The target was the molybdopterin-guanine dinucleotide biosynthesis protein B (MobB) domain-containing protein from Bacteroidota.

Target sequence: MRKTFENTLIVAGSGRNCGKTSFLCDLLRNLQLPEVAAVKITPHFHESTDGLVLLNDHTAFKIYREENRDSEKDSSRFLQAGAKTSIYIQTEDDTLLEAFDFASHFLGEGQPVVIESAALAKYIHPALFLFVQKENEPAKNSAESILPFADGIIYSDGKRFSISPKQIIFEKTWKIRYQ

Starting nanobody, numbered sequentially along the chain: DVQLVESGGGLVQAGGSLRVSCAASGRTFGFLSMGWFRQAPGKEREFVAAINSIGGTTYYADSVKGRFTISRDSAKNTVYLQMNSLKPEDTAVYYCAASDLLLVRGSGRAAVYQYWGQGTQVTVSS

This is the structural model for those sequences.
């Protein structure tokens, strides 16, 4: 049985350029929640970049805190958008839950969290899971496997979203509201 | 703004039928997913049925499946809930709700609906 996380919003998307990071950044700017954390989880392992502080160096996964506010990295953009903490996790799916559990130690109890992840929703039950589908582009295979877990789909044309990021709010849990 | 106006509620005998409707109005917008929730006195609001914005896929709570049918007038932003074989436990205020999302697994979750009507009373007598 998947564990429930009422403080967690997951966003995934159909592909690299579907606008999911831009959606999250706009969401963060509108929330004006000084305590909100942002997490990006990727299966891609790359050398550490300027501003990443290693929190764990496990053989199967790496967890970083992002401290660079001046780069175009997704993790830097989350800080620019107003996240208090930006966590970057490099892990494959079979160690994803272990990596996430470890990363949670660096987050406060009940802290609002937004997560960009292609796979996490298979392993946890978030308060809200939204899938960003770019019009006229097929979803990647990994994205197709998580689509059935989504609460709903947001369509994107690359510039606009079928739902405004301003309508995502946190009041004890994540919800969608008019205004 | 999107405004939702329910109509068609009333008193009906057990075993009878009733049709309620919900019209969406306001500024021009794209497709809406629409649904029905209900709340009996002293109970939490519960999901009844939904119809998504694209393709017209329908979702039903187990308690009403086979008895209730949700449908949409494609020429209008209006949905209907046809309620057949009504039981006293169906007595509730029925609320129309709408979402800009294309609803999937979230169709039964109030948290994904942005727009709500004021409700219409349905009373089923024995």
């Amino acid at each position: 049985m998947r564990k429930t996380f009422e403080n967690t919003l997951i966003v995934a998307g159909s592909g690299r350029n579907c606008g999911k990071t831009s959606f999250l950044c706009d969401l963060l700017r509108n929330l004006q929640l000084p305590e909100v954390a942002a997490v990006k989880i990727t299966p891609h392992f790359h050398e550490s970049t300027d501003g990443l502080v290693l929190l764990n160096d496990h053989t199967a996964f790496k967890i970083y805190r992002e401290e660079n506010r001046d780069s175009e990295k997704d993790s830097s953009r989350f800080l620019q958008a107003g996240a208090k903490t930006s966590i970057y996790i490099q892990t494959e799916d079979d160690t994803l839950l272990e990596a996430f559990d470890f990363a949670s130690h660096f987050l406060g109890e009940g802290q609002p969290v937004v997560i960009e992840s292609a796979a996490l929703a298979k392993y946890i039950h978030p308060a809200l899971f939204l899938f960003v589908q770019k019009e006229n582009e097929p979803a990647k295979n990994s994205a197709e496997s998580i689509l059935p877990f989504a609460d709903g789909i947001i369509y994107s044309d690359g510039k606009r979203f079928s739902i405004s990021p301003k309508q995502i709010i946190f009041e004890k849990t994540w919800k969608i509201r008019y205004q | 703004d999107v405004q939702l106006v329910e109509s068609g509620g009333g008193l009906v005998q057990a075993g009878g039928s009733l049709r309620v409707s919900c019209a969406a109005s306001g500024r021009t917008f794209g497709f809406l997913s629409m649904g029905w929730f209900r709340q009996a006195p002293g109970k939490e609001r519960e999901f009844v049925a939904a119809i998504n914005s694209i393709g017209g896929t329908t979702y039903y709570a187990d308690s009403v499946k086979g008895r209730f049918t949700i449908s949409r007038d494609s020429a209008k932003n209006t949905v209907y809930l046809q309620m057949n074989s009504l039981k006293p436990e169906d007595t509730a205020v029925y609320y129309c709700a709408a979402s800009d999302l294309l609803l999937v697994r979230g169709s039964g979750r109030a948290a994904v609906y942005q727009y709500w009507g004021q409700g219409t009373q349905v009373t089923v007598s024995s």

Every structure here was predicted, and every outcome came from comparing computed interfaces, so nothing was measured.

## Round 1: Leu102Tyr

In the computational screen, Leu102Tyr, in the binder's CDR3 loop, was predicted to leave binding about unchanged. Leucine had formed a backbone hydrogen bond with target Ile153 and rested against target Ile153 and Tyr155, and tyrosine did the same.

Elsewhere, binder Val104 gained contact with target Pro148 and Gly152, binder Ile54 left target Tyr155, and the hydrogen bond to target Gln167 passed from binder Gln114 to Asp100. These shifts may have balanced out. The starting design remained the reference, the best design so far and the basis for the next edit.

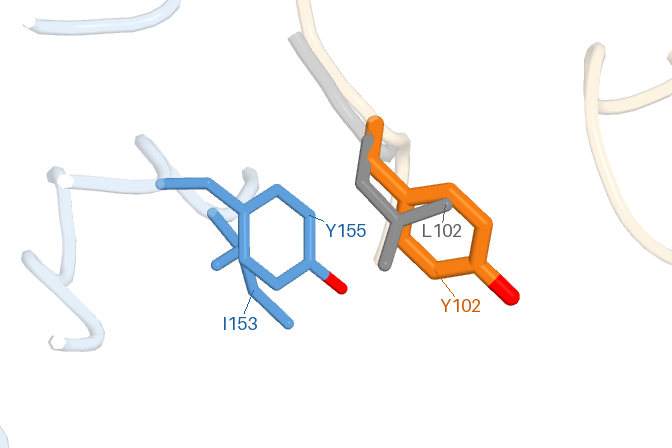
Leu102Tyr beside target Ile153 and Tyr155, with the old side chain in gray, the new one in orange and target residues in blue. Only one of the repeated predictions is pictured each time, with dashes for its possible hydrogen bonds; the text goes by what most predictions agree on, which may be fewer bonds.

## Round 2: Leu101Gln

In this model, Leu101Gln appeared to leave the nanobody far worse at binding. This CDR3 leucine had nestled among target Leu130, Gly152, Ile163 and Ile176, a largely hydrophobic patch. With glutamine, the binder could not be placed reliably. A likely reason is that burying a polar amide there costs its hydrogen bonds to water and offers little in return. The edit was dropped.

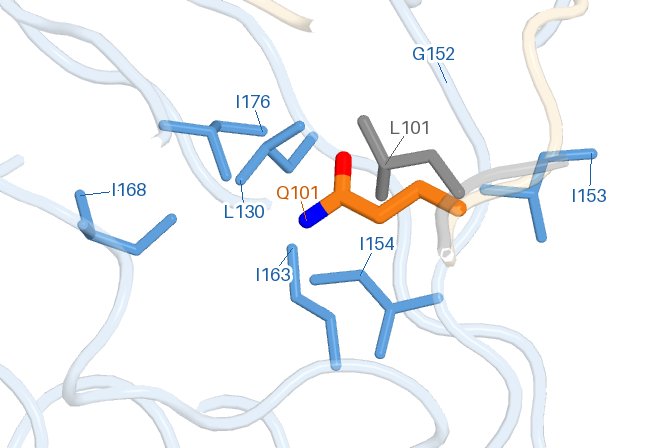
Leu101Gln, laid onto the earlier design's pose, among target residues including Leu130, Gly152, Ile163 and Ile176.

## Round 3: Val112Ala

The predicted consequence of Val112Ala was much weaker binding. The valine, also in CDR3, had only grazed target Leu128, Asp151 and Ile176, yet the alanine variant gave no trustworthy complex. Such light contacts do not explain so large a loss, although the branched side chain may have helped support the loop. Valine stayed.

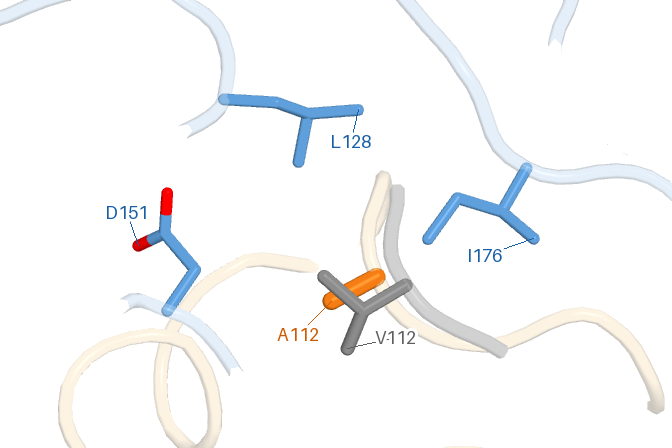
Val112Ala with target Leu128, Asp151 and Ile176.

## Round 4: Arg109His

Benchmarked against the reference, Arg109His ranked far lower for predicted binding. This CDR3 arginine had lain against target Asp151, formed a salt bridge with it and hydrogen-bonded to the backbone of target Ala127. The histidine variant had no dependable placement. Histidine is shorter and mostly uncharged at neutral pH, so it probably could not replace those interactions, and arginine was retained.

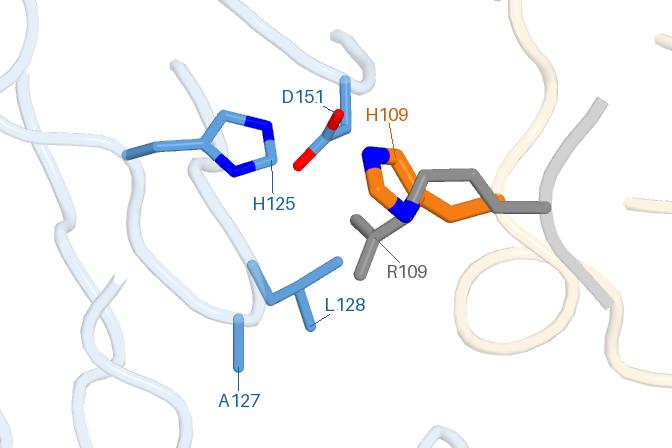
Arg109His with target His125, Ala127, Leu128 and Asp151.

## Round 5: Gly106Arg

The Gly106Arg variant was predicted to associate with the target far less readily than the reference. In CDR3, Gly106 had made a backbone-to-backbone hydrogen bond with target Asp151, whereas the variant's position on the target was uncertain. An arginine near an aspartate can look attractive, but glycine fits tight spaces and adopts backbone angles that other residues resist. Either property may have mattered here. The edit was discarded.

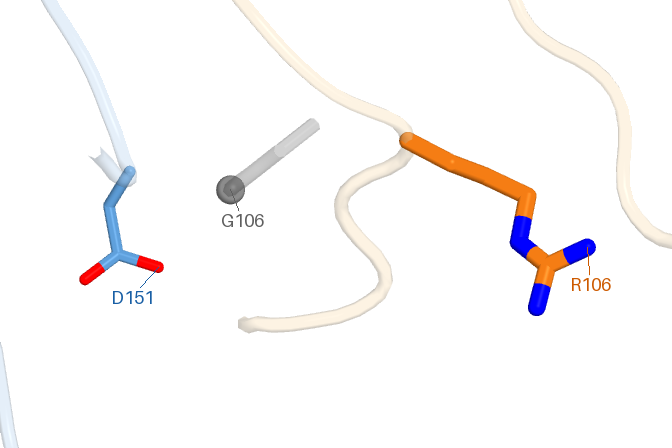
Gly106Arg, laid onto the earlier design's pose, beside target Asp151.

## Round 6: Arg105Trp

In the screen, Arg105Trp was predicted to weaken binding greatly. The CDR3 arginine had leaned on target Phe149 while its backbone hydrogen-bonded to that of target Ala150. No convincing complex emerged with tryptophan. Although aromatic rings often pair well, a rigid indole may not have fitted where the slender, flexible arginine lay. The reference was unchanged.

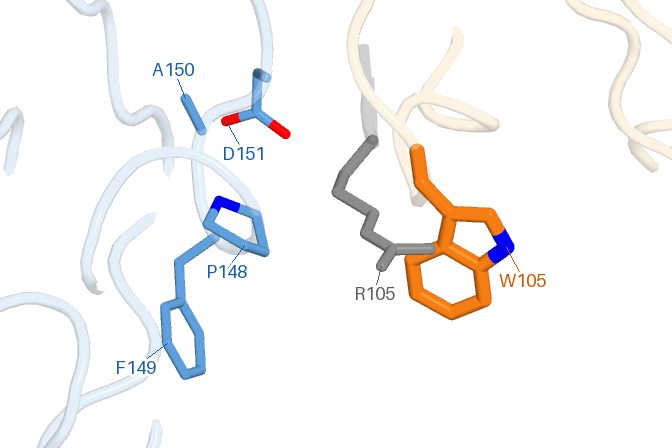
Arg105Trp with target Pro148, Phe149, Ala150 and Asp151.

## Round 7: Gly106Ala

As modelled, Gly106Ala appeared to make the nanobody much worse at binding. Glycine's backbone hydrogen bond to target Asp151 was again at stake, and again the variant could not be positioned with confidence. Alanine adds only a methyl group, so arginine's charge and length were not needed to cause a loss. Together, these edits suggest that this part of the loop has little tolerance for a side chain. Glycine was kept.

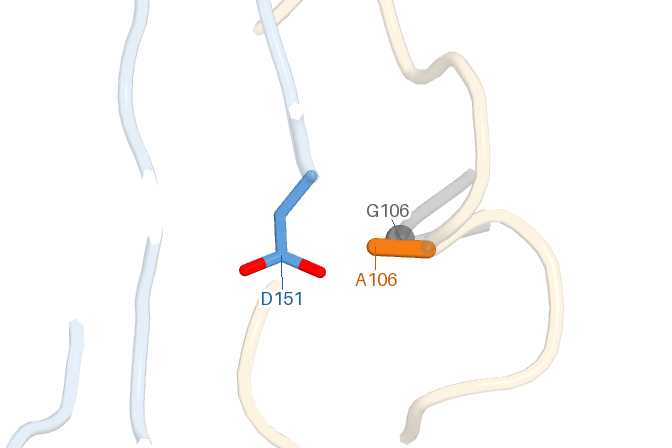
Gly106Ala next to target Asp151.

## Round 8: Gln114Gly

The computed consequence of Gln114Gly was stronger binding. Near the end of CDR3, glutamine had hydrogen-bonded to target Gln167 and touched target Ile176 and Arg177. Glycine gave up those contacts and formed a backbone-to-backbone hydrogen bond with target Tyr178.

Removing the side chain plausibly let the binder's main chain approach the target's C-terminal segment, a pairing that may have been worth more than the contacts lost. This variant became the reference.

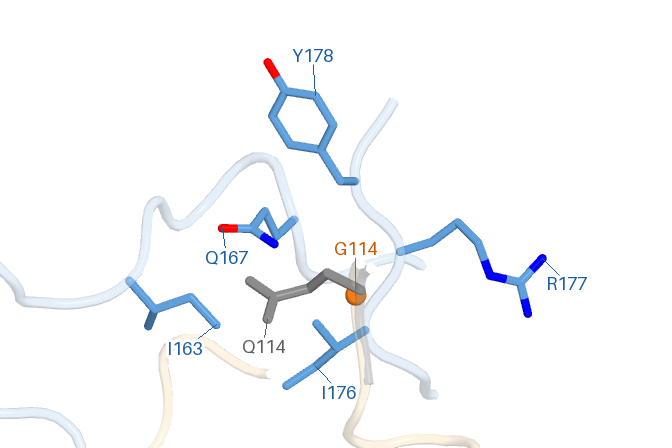
Gln114Gly with target Ile163, Gln167, Ile176, Arg177 and Tyr178.

## Round 9: Val112Gly

Compared with the new reference, Val112Gly ranked far lower for modelled binding. Binder Val112 had been resting against target Asp151, and without its side chain no reliable arrangement was found. This echoed the alanine result, suggesting that valine's bulk or its preference for an extended backbone helped hold CDR3 in shape. The edit was not carried forward.

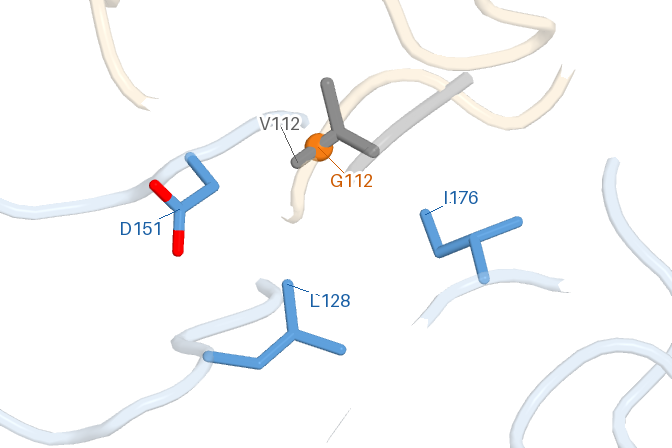
Val112Gly with target Leu128, Asp151 and Ile176.

## Round 10: Leu102Tyr

With Gly114 now in the binder, the Leu102Tyr variant was predicted to associate more readily than the reference. Tyrosine preserved leucine's backbone hydrogen bond to target Ile153 and its packing against target Ile153 and Tyr155, while binder Val104 gained contact with target Pro148.

An aromatic ring suits such neighbours, but the Pro148 contact had also appeared in round 1 without a benefit, so it cannot be the whole explanation. The value of this edit evidently depended on the residue at binder position 114. The reference now carried both Gln114Gly and Leu102Tyr.

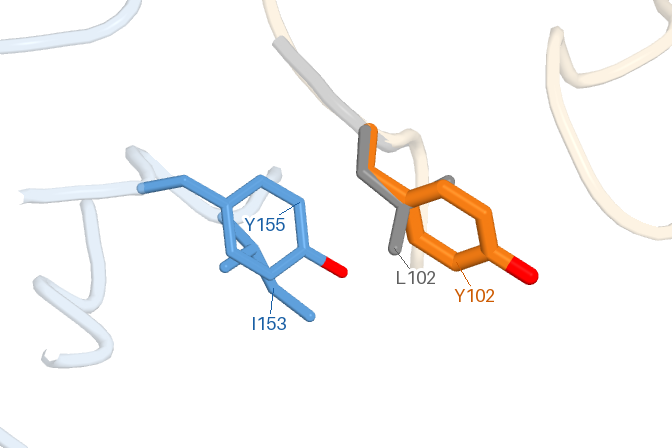
Leu102Tyr alongside target Ile153 and Tyr155.

## Round 11: Tyr102Trp

The screen predicted that Tyr102Trp would weaken binding sharply. Like tyrosine, tryptophan made the backbone hydrogen bond to target Ile153 and lay against target Ile153 and Tyr155. Binder Leu101 even regained contact with target Ile176. The contacts therefore do not account for the loss, though the larger ring system may have fitted less comfortably than leucine or tyrosine. Tyrosine remained.

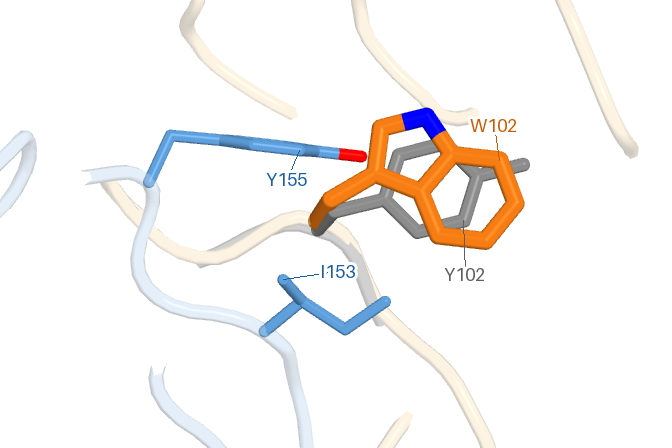
Tyr102Trp with target Ile153 and Tyr155.

## Round 12: Ala111Ile

In this model, Ala111Ile appeared to leave the nanobody far poorer at binding. The CDR3 alanine had touched target Lys175 and shared a backbone hydrogen bond with target Ile176. Isoleucine contacted target Trp174 as well as Lys175, but that hydrogen bond disappeared. So did the one between binder Gly106 and target Asp151, although binder Val104 gained contact with target Gly152.

The bulkier side chain probably pushed the loop away from its backbone partners, and the added packing did not appear to compensate. Alanine was retained.

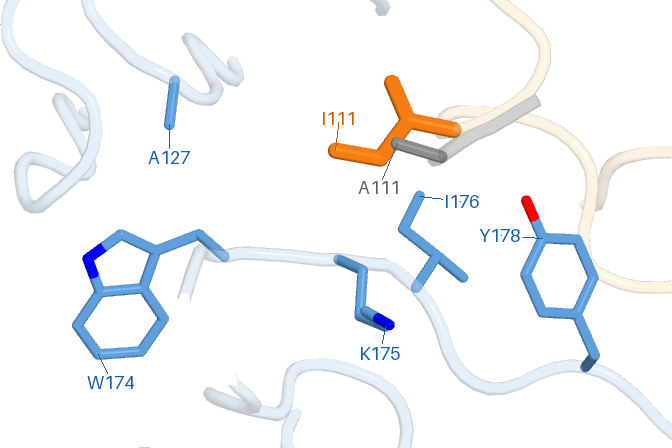
Ala111Ile with target Ala127, Trp174, Lys175, Ile176 and Tyr178.

## Round 13: Leu103Thr

The predicted result of Leu103Thr was a large loss of binding. This CDR3 leucine had merely brushed target Asp151 and Gly152, but the threonine variant had no credible placement. Direct contacts leave this unexplained. Leucine may have supported the loop internally in a way that a smaller, polar, beta-branched residue could not. The edit was set aside.

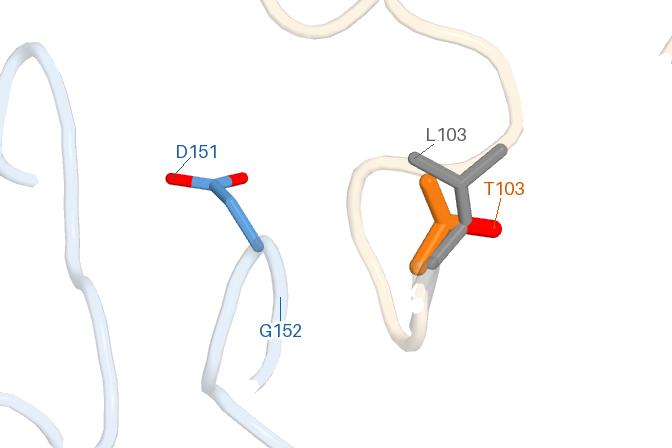
Leu103Thr near target Asp151 and Gly152.

## Round 14: Gly114Leu

Set against the reference, Gly114Leu ranked far lower for predicted binding. In the current reference, the glycine's backbone hydrogen bond went to target Gln179. Leucine lost it and settled against target Ile163, Gln167 and Ile176.

Binder Tyr115 moved from target Gln179 to Tyr178, and binder Trp116 lost its contact with that tyrosine. Binder Asp1 gained a hydrogen bond to target Tyr178, and binder Leu101 reached target Ile154. As with glutamine, a side chain here seemed to obstruct a more useful backbone pairing. Glycine stayed.

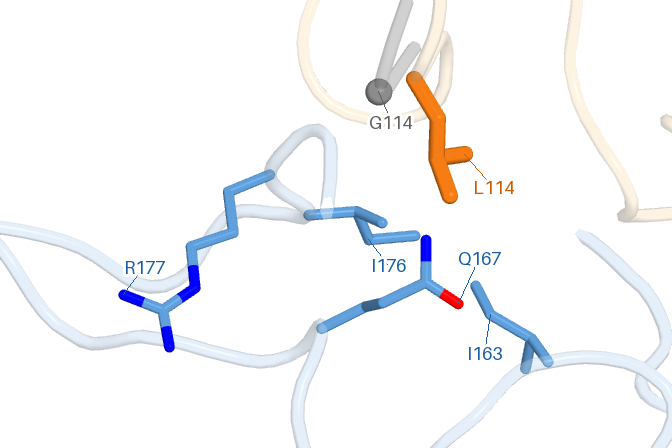
Gly114Leu with target Ile163, Gln167, Ile176 and Arg177.

## Round 15: Arg109Leu

The Arg109Leu variant was computed to associate less readily than the reference. Arginine's salt bridge to target Asp151 and hydrogen bond to target Ala127 were gone, and leucine only skimmed those residues and target Leu128. Binder Leu101 picked up target Ile176, while binder Tyr115 lost target Gln179.

The penalty was milder than histidine's, though against a different reference. Both results suggest that this site favors arginine's reach and positive charge, and arginine was kept.

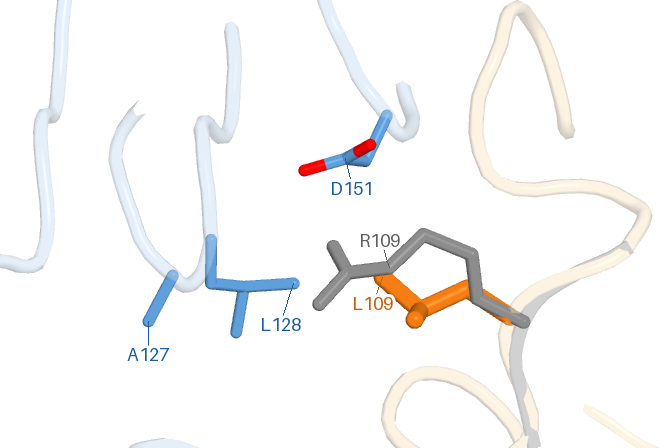
Arg109Leu with target Ala127, Leu128 and Asp151.

## Round 16: Leu103Ile

In the computational screen, Leu103Ile was predicted to weaken binding severely. Leucine had made only glancing contact with target Asp151 and Gly152, yet its isomer yielded no reliable complex, so neither contacts nor hydrophobicity explain the result. Isoleucine and threonine both branch next to the backbone, which may have disturbed the loop's shape. The edit was dropped.

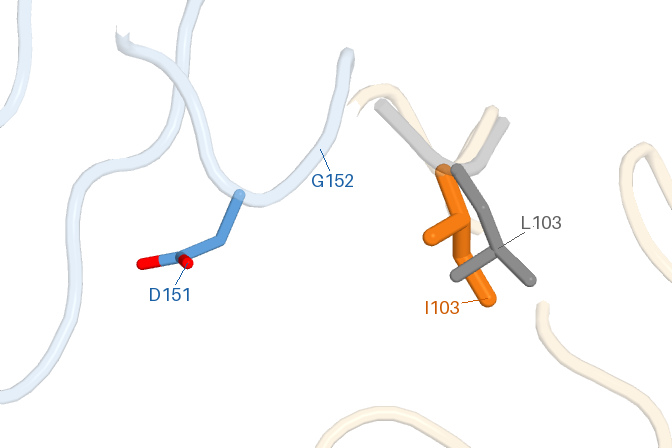
Leu103Ile near target Asp151 and Gly152.

## The final design

The best design was the one from round 10, carrying Gln114Gly and Leu102Tyr. It ranked far above the starting nanobody for predicted binding, and its interface was modelled with confidence.

Final sequence: DVQLVESGGGLVQAGGSLRVSCAASGRTFGFLSMGWFRQAPGKEREFVAAINSIGGTTYYADSVKGRFTISRDSAKNTVYLQMNSLKPEDTAVYYCAASDLYLVRGSGRAAVYGYWGQGTQVTVSS

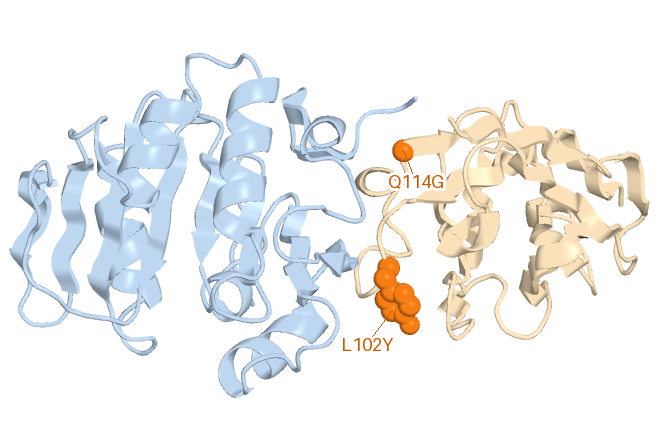
The whole final complex, with the target in pale blue, the binder in pale orange and the Leu102Tyr and Gln114Gly edits marked by orange spheres.

## What this target wants from a binder

The predictions favor a CDR3 that lays its backbone against the target's. In the final model, backbone hydrogen bonds joined binder Tyr102 to target Ile153, binder Val104 and Gly106 to target Asp151, binder Arg105 to target Ala150, binder Ala111 to target Ile176, and binder Gly114 to target Gln179. Small residues appear to protect this arrangement, with glycine preferred at binder positions 106 and 114 and alanine at 111.

Among the binder's larger side chains, the predictions favor hydrophobic Leu101 against target Leu130 and Ile163, flexible Arg105 along target Pro148 and Phe149, and positively charged Arg109 beside target Asp151. Binder Tyr102, against target Ile153 and Tyr155, is preferred to leucine once Gly114 is present. Binder Leu103 and Val112 are worth keeping despite their modest contacts, possibly because they shape the loop.

In the binder, the models argue against a polar residue at 101, tryptophan at 102 or 105, beta-branching at 103, losing the charge at 109 and trimming 112. They also disfavor added bulk at 106, 111 or 114: where it bought extra packing at the expense of backbone hydrogen bonds, predicted binding fell.